The target was acylphosphatase from Planctomycetota: MERRRVLYAGRVQGVGFRYTAERLAGAYPISGYVKNLADGRVELEAQGMGSDLDAFVDRLGLEMGGKIASATRSDLPVREGESGFEIRY

The starting antibody Fv, with heavy (HC) and light (LC) chains each numbered sequentially, was: VH: QVQLVQSGAEVKKPGASVKVSCKASGYTFTDYIINWMRQAPGQGLEWMGWIDTDDGFAKYADKFQGRVTFTLDTSISTAYMELSRLRSDDTAVYYCARGPDMNPYLLEYWGQGTLVTVSS VL: DVVMTQSPLSLPVTLGQPASISCRSSQSVVNNKGISYLHWYLQKPGQSPQLLIYKASNRASGVPDRFSGSGSGTDFTLKISRVEAEDVGVYYCMQEMFLPITFGQGTKLEIK

The predicted pose of the binder on its target:
Amino acid sequence: MERRRVLYAGRVQGVGFRYTAERLAGAYPISGYVKNLADGRVELEAQGMGSDLDAFVDRLGLEMGGKIASATRSDLPVREGESGFEIRY
Amino acid sequence: QVQLVQSGAEVKKPGASVKVSCKASGYTFTDYIINWMRQAPGQGLEWMGWIDTDDGFAKYADKFQGRVTFTLDTSISTAYMELSRLRSDDTAVYYCARGPDMNPYLLEYWGQGTLVTVSS
Amino acid sequence: DVVMTQSPLSLPVTLGQPASISCRSSQSVVNNKGISYLHWYLQKPGQSPQLLIYKASNRASGVPDRFSGSGSGTDFTLKISRVEAEDVGVYYCMQEMFLPITFGQGTKLEIK
């Protein structure tokens, strides 16, 4: 069980990026959120087994990779009691 | 009102190419992705891919990779699909379609279709 | 690719009678919040497909309430409570949970 934050830069706001992230996250036993940031980036936090997080992030990259200029990962403490993956505004 | 108007029917020989146009009206063309589908006679629908009308980035279904090209002319709000090295089994009605802004794959608005016949 | 299988492929119905169409996916098209990425289209004779039901159970704008959708996971059903002459055409289910988006083979509804 681990938690990650990924900051996506590029053409990541507006063209269904958060919709795609929410849709794909639902295929894995992970929790977290995806949110547009004021600086034009997308913040994604996801929690689950490392292999599930790898698969989720890889699949998101396959579907939206043409829109992603950079992805910056950092590790976070696990949050207790979190369920589901949602779009935050 | 949203409208997608496609170019007219085409008859082609095997080995040729075809370019189908899809002219959009009633909305800001560069705000939405255009999907392309086809339907062989008596068959179901098959997704060919999409093009982002803002930057021209296209994603192609694996089956069509290397034979299909999506392009744009944003000055006239028009998307194009070109299919090369045509075979008889490429005979189909080709459609462009657009989804709502939050879901590019919910195909809410469709063009009228363009019949492409490939015969020797 | 996710394979979408419809049954029946041909559906003759008497006017005013109910109709039911089944759609099965080769893997789940529902996310962990219960959202179904499964849609239904109607293609009337000589026309482009039109959106009928989205996210399994929501009627598109202008669609009569005699149409309803249900299901979850891999099994989905479209029902018409009372078939009218204008309902003739081919019904397709479509999934967009995974790329490529894929359609069922179609169910041709006819008045007998």

All structures and binding effects described here are model predictions, not experimental measurements.

In round 1, the predicted interaction with the target suffered greatly under HC N103D. Asn103, in CDR-H3, had hydrogen-bonded to target Tyr19 and rested against it, whereas the variant could not be placed reliably. Aspartate has nearly the same shape, so its negative charge or its inability to donate a hydrogen bond was the likely cause.

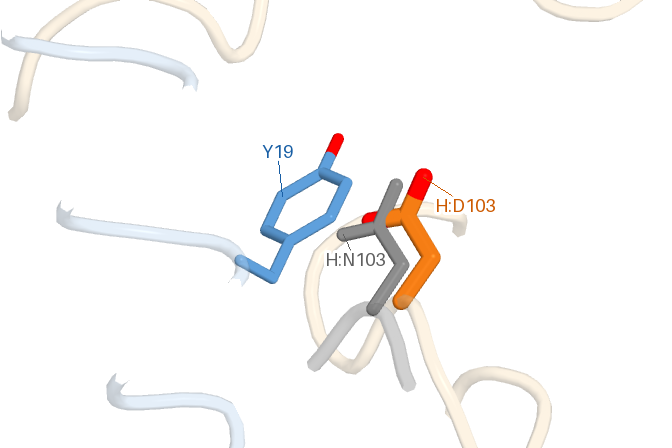
HC N103D laid onto the earlier design's pose near target Tyr19, with the old side chain gray, the new one orange and the target blue. Each close-up shows one of several predicted models, with close polar atoms joined by dashes; the text follows the consensus of the predictions, so the two can differ.

In round 2, the LC N31T variant, set against the baseline, was a stronger predicted binder. Both side chains lay against target Gly26 from CDR-L1, so the contacts did not explain the gain. Branched threonine may have fitted the helix surface at this glycine more closely. The replacement entered the baseline.

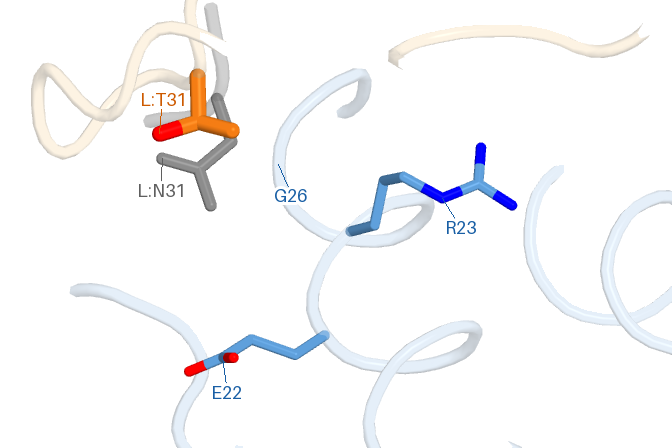
LC N31T beside target Glu22, Arg23 and Gly26.

Introducing HC D52F in round 3 sharply lowered predicted binding. Asp52, in CDR-H2, had formed a salt bridge with target Lys67. Phenylalanine removed the charge and added a bulky ring, which probably explained why no dependable complex emerged. The aspartate stayed.

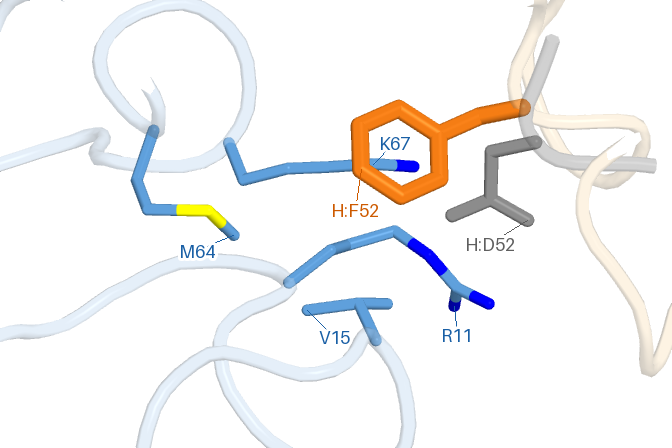
HC D52F among target Arg11, Val15, Met64 and Lys67.

The LC E96D variant of round 4, modelled with the target, seemed a much weaker binder. Glu96, in CDR-L3, had hydrogen-bonded to target Tyr19 through its side chain and to target Arg23 through its backbone. The variant's position was uncertain. Since aspartate keeps the charge but is a methylene shorter, reach appeared to matter here.

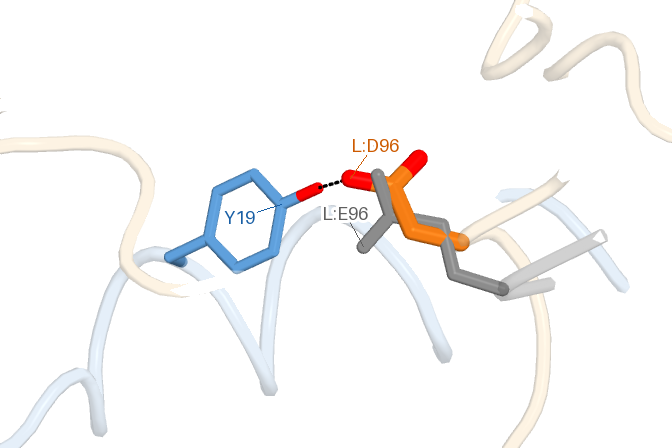
LC E96D beside target Tyr19.

In round 5, the computed interaction suffered heavily with HC F57D. The CDR-H2 phenylalanine had covered target Gly66 and Lys67, and the variant found no clear binding arrangement. Although aspartate can pair with lysine, that possibility evidently did not compensate for the lost nonpolar surface.

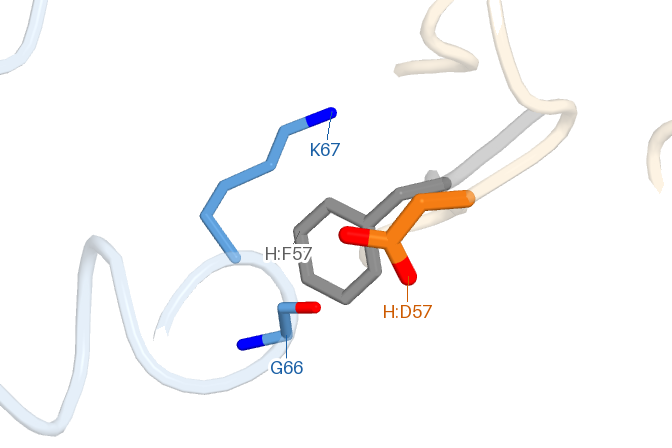
HC F57D beside target Gly66 and Lys67.

In round 6, HC F57N gave a far weaker predicted binder than the baseline. Again, the ring's contacts with target Gly66 and Lys67 gave way to an unresolved complex. Because asparagine is neutral, charge alone could not explain both results, which suggested that small polar side chains suited this site poorly.

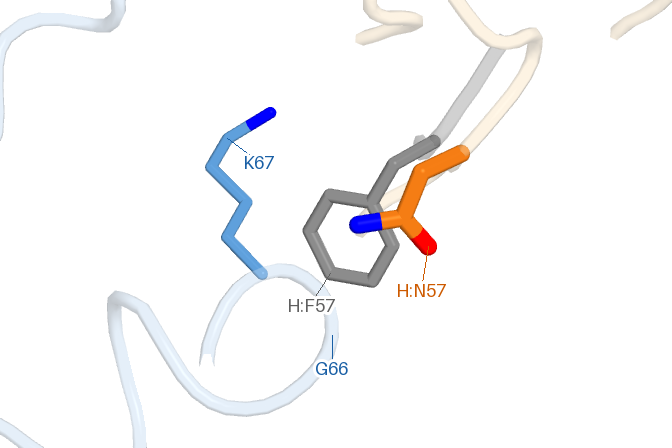
HC F57N beside target Gly66 and Lys67.

Introducing LC K33Y in round 7 lowered expected binding. Lys33, in CDR-L1, had touched target Gly84. Tyrosine kept that contact and added a hydrogen bond to the backbone of target Ile30, so the contacts did not account for the decline. Losing the positive charge may have cost more than the new bond supplied, and lysine was retained.

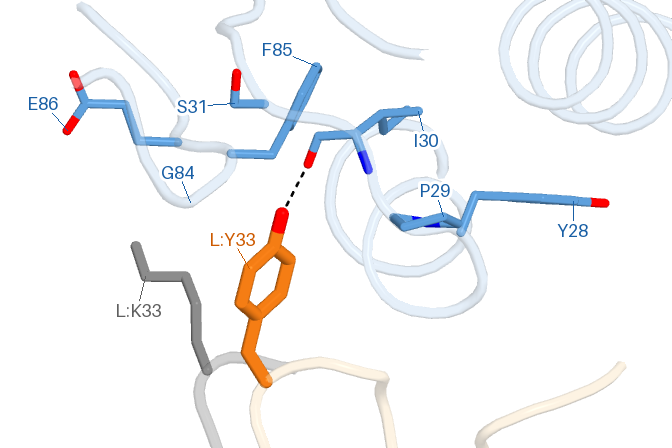
LC K33Y near target Tyr28, Ile30, Gly84, Phe85 and Glu86.

Modelled in round 8, the LC L99R variant appeared to bind much more weakly. Leu99, in CDR-L3, had leaned on target Glu63 while its backbone hydrogen-bonded to target Arg59. The variant had no trustworthy placement. Arginine might have paired with the glutamate, but crowding or repulsion from target Arg59 and Arg23 plausibly prevailed.

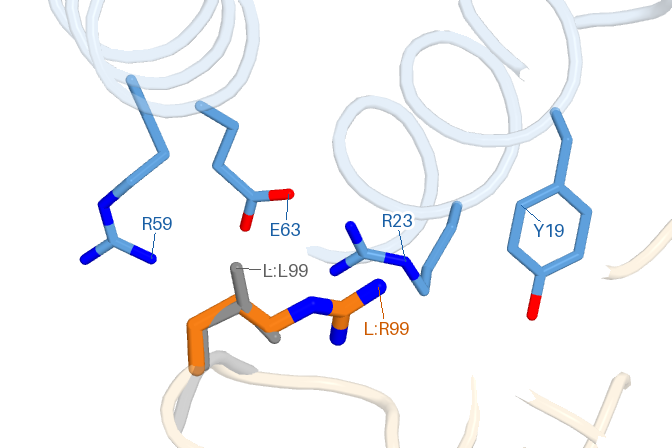
LC L99R among target Tyr19, Arg23, Arg59 and Glu63.

In round 9, the predicted interaction was essentially unaffected by HC N103V. Valine gave up the hydrogen bond to target Tyr19 but still nestled against that residue. The bond therefore seemed dispensable, making charge the likelier problem with aspartate in round 1. The baseline kept asparagine.

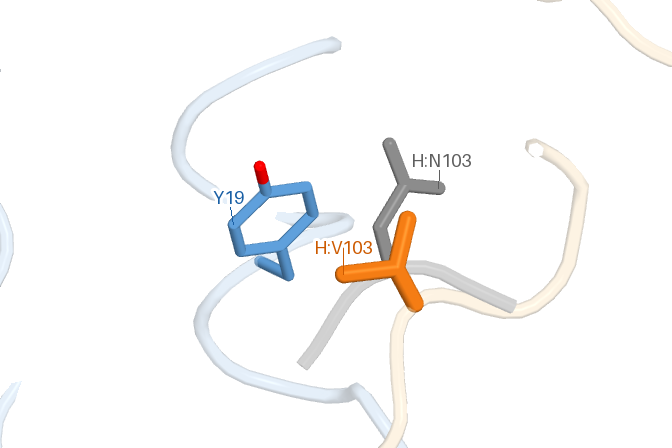
HC N103V beside target Tyr19.

The LC Y37W variant of round 10, compared with the baseline, was a far weaker binder in the model. Tyr37, in CDR-L1, had lain against target Tyr19 and Arg23, while the variant lacked a well-defined bound position. The larger indole ring may not have fitted the available space.

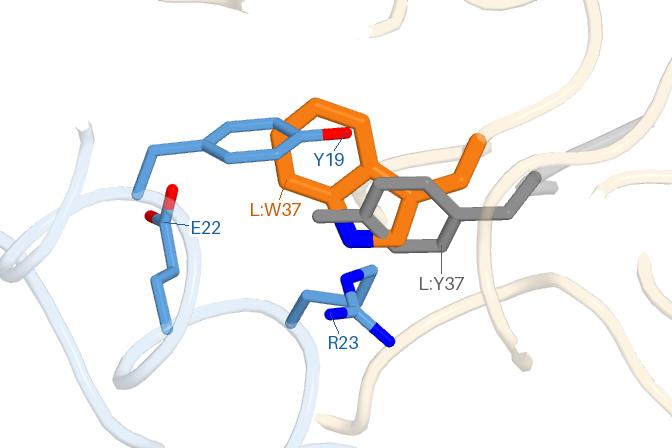
LC Y37W near target Tyr19, Glu22 and Arg23.

Introducing HC F57I in round 11 raised predicted binding. Isoleucine preserved the contacts with target Gly66 and Lys67 and also reached target Arg11. Elsewhere, HC Trp50 met target Lys67, LC Met97 settled against target Arg23, and LC Phe98 touched target Leu24. In exchange, HC Asp55 lost its salt bridge to target Arg11, and LC Tyr37 left target Tyr19. Together with rounds 5 and 6, this suggested that the site needed a hydrophobic side chain, and that one more compact than phenylalanine let the partners sit better. The replacement was carried forward.

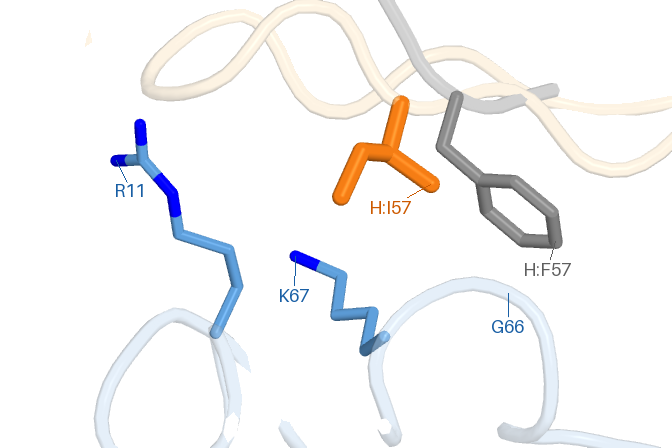
HC F57I near target Arg11, Gly66 and Lys67.

In round 12, the LC L99Q variant, modelled in the complex, seemed a much stronger binder. Like leucine in the baseline, glutamine rested on target Glu63 and hydrogen-bonded through its backbone to target Arg59 and Glu63. No new contact explained the gain. A neutral, polar side chain perhaps suited these charged surroundings better than either nonpolar leucine or positive arginine. This variant became the baseline.

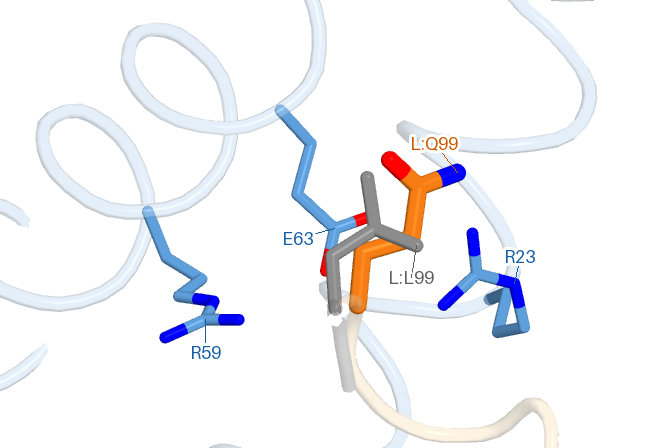
LC L99Q near target Arg23, Arg59 and Glu63.

Round 13 combined HC N103D+Y105F with LC M97L+P100L, and the computed interaction suffered severely. In the baseline, HC Asn103 and Tyr105 had both engaged target Tyr19. LC Met97 had contacted target Arg23 and Ala27, its backbone hydrogen-bonding to the arginine, and LC Pro100 had grazed target Arg59. The variant could not be positioned with confidence. HC N103D was a suspect, having been harmful alone, but the effects of the other replacements could not be separated. None was kept.

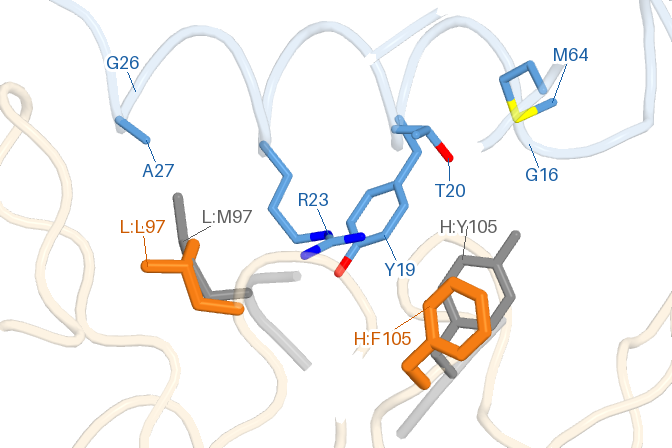
LC M97L and HC Y105F near target Gly16, Tyr19, Arg23 and Ala27.

In round 14, the variant carrying HC T53S+M102E and LC V30L+I101L was a stronger predicted binder than the baseline. HC position 53 and LC position 101 made no lasting target contact before or after. HC Glu102 only brushed target Tyr19, as methionine had, and LC Leu30 came into marginal contact with target Gly26. The clearer changes lay elsewhere: HC Lys59 met target Glu63, HC Pro104 met target Val15, and LC Lys33 formed a salt bridge with target Glu22. The benefit was probably indirect, perhaps through loop positioning, and no single replacement could be credited. All were carried forward.

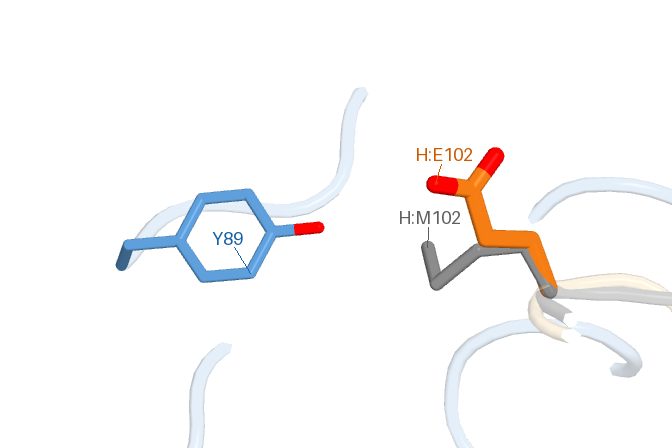
HC M102E with target Tyr89.

Introducing LC F98W in round 15 left predicted binding about the same. Tryptophan kept this CDR-L3 position's contacts with target Leu24, Ala27 and Arg59 and added target Tyr28. However, HC Lys59 parted from target Glu63, and LC Met97 from target Ala27. The gain and losses may have cancelled, and phenylalanine remained.

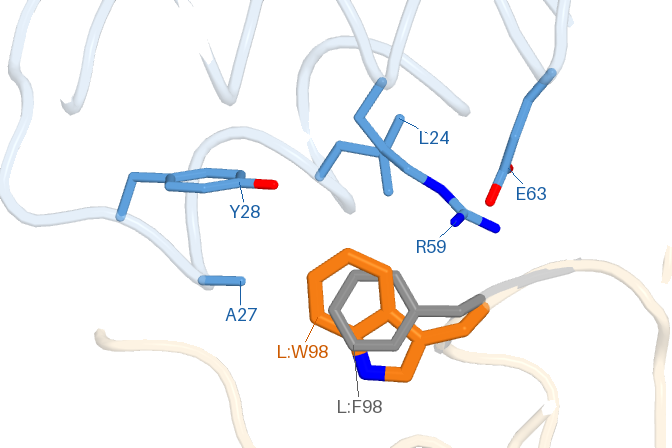
LC F98W among target Leu24, Ala27, Tyr28, Arg59 and Glu63.

The best design was that of round 14, which carried HC T53S+F57I+M102E and LC V30L+N31T+L99Q+I101L. Its interface was modelled with confidence, and it was predicted to bind far better than the starting antibody.

Its sequence was: VH: QVQLVQSGAEVKKPGASVKVSCKASGYTFTDYIINWMRQAPGQGLEWMGWIDSDDGIAKYADKFQGRVTFTLDTSISTAYMELSRLRSDDTAVYYCARGPDENPYLLEYWGQGTLVTVSS VL: DVVMTQSPLSLPVTLGQPASISCRSSQSVLTNKGISYLHWYLQKPGQSPQLLIYKASNRASGVPDRFSGSGSGTDFTLKISRVEAEDVGVYYCMQEMFQPLTFGQGTKLEIK

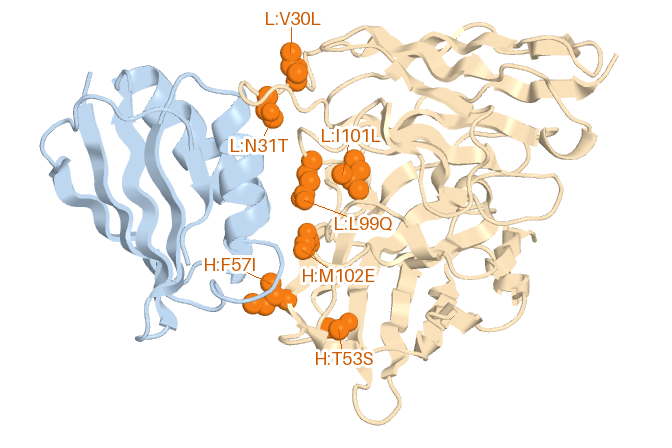
The whole final complex, with the target pale blue, the binder pale orange and side chains that differ from the start as orange spheres.

Overall, the predictions favored a binder that met target Lys67 with acidic side chains at HC 52 and 55, beside a compact hydrophobic residue at HC 57 covering target Arg11, Gly66 and Lys67. Around target Tyr19 and Arg23, they favored neutral asparagine or valine at HC 103, the full reach of glutamate at LC 96 and tyrosine at LC 37. Along the same target helix, LC Thr31 suited target Gly26, LC Lys33 paired with target Glu22, and either aromatic tried at LC 98 covered target Leu24 and Ala27. Near target Arg59 and Glu63, neutral, polar glutamine was preferred at LC 99.

The predictions argued against a negative charge at HC 103, a nonpolar ring at HC 52 and small polar residues at HC 57. They likewise disfavored tyrosine at LC 33, a larger ring at LC 37, a shorter acid at LC 96 and arginine at LC 99.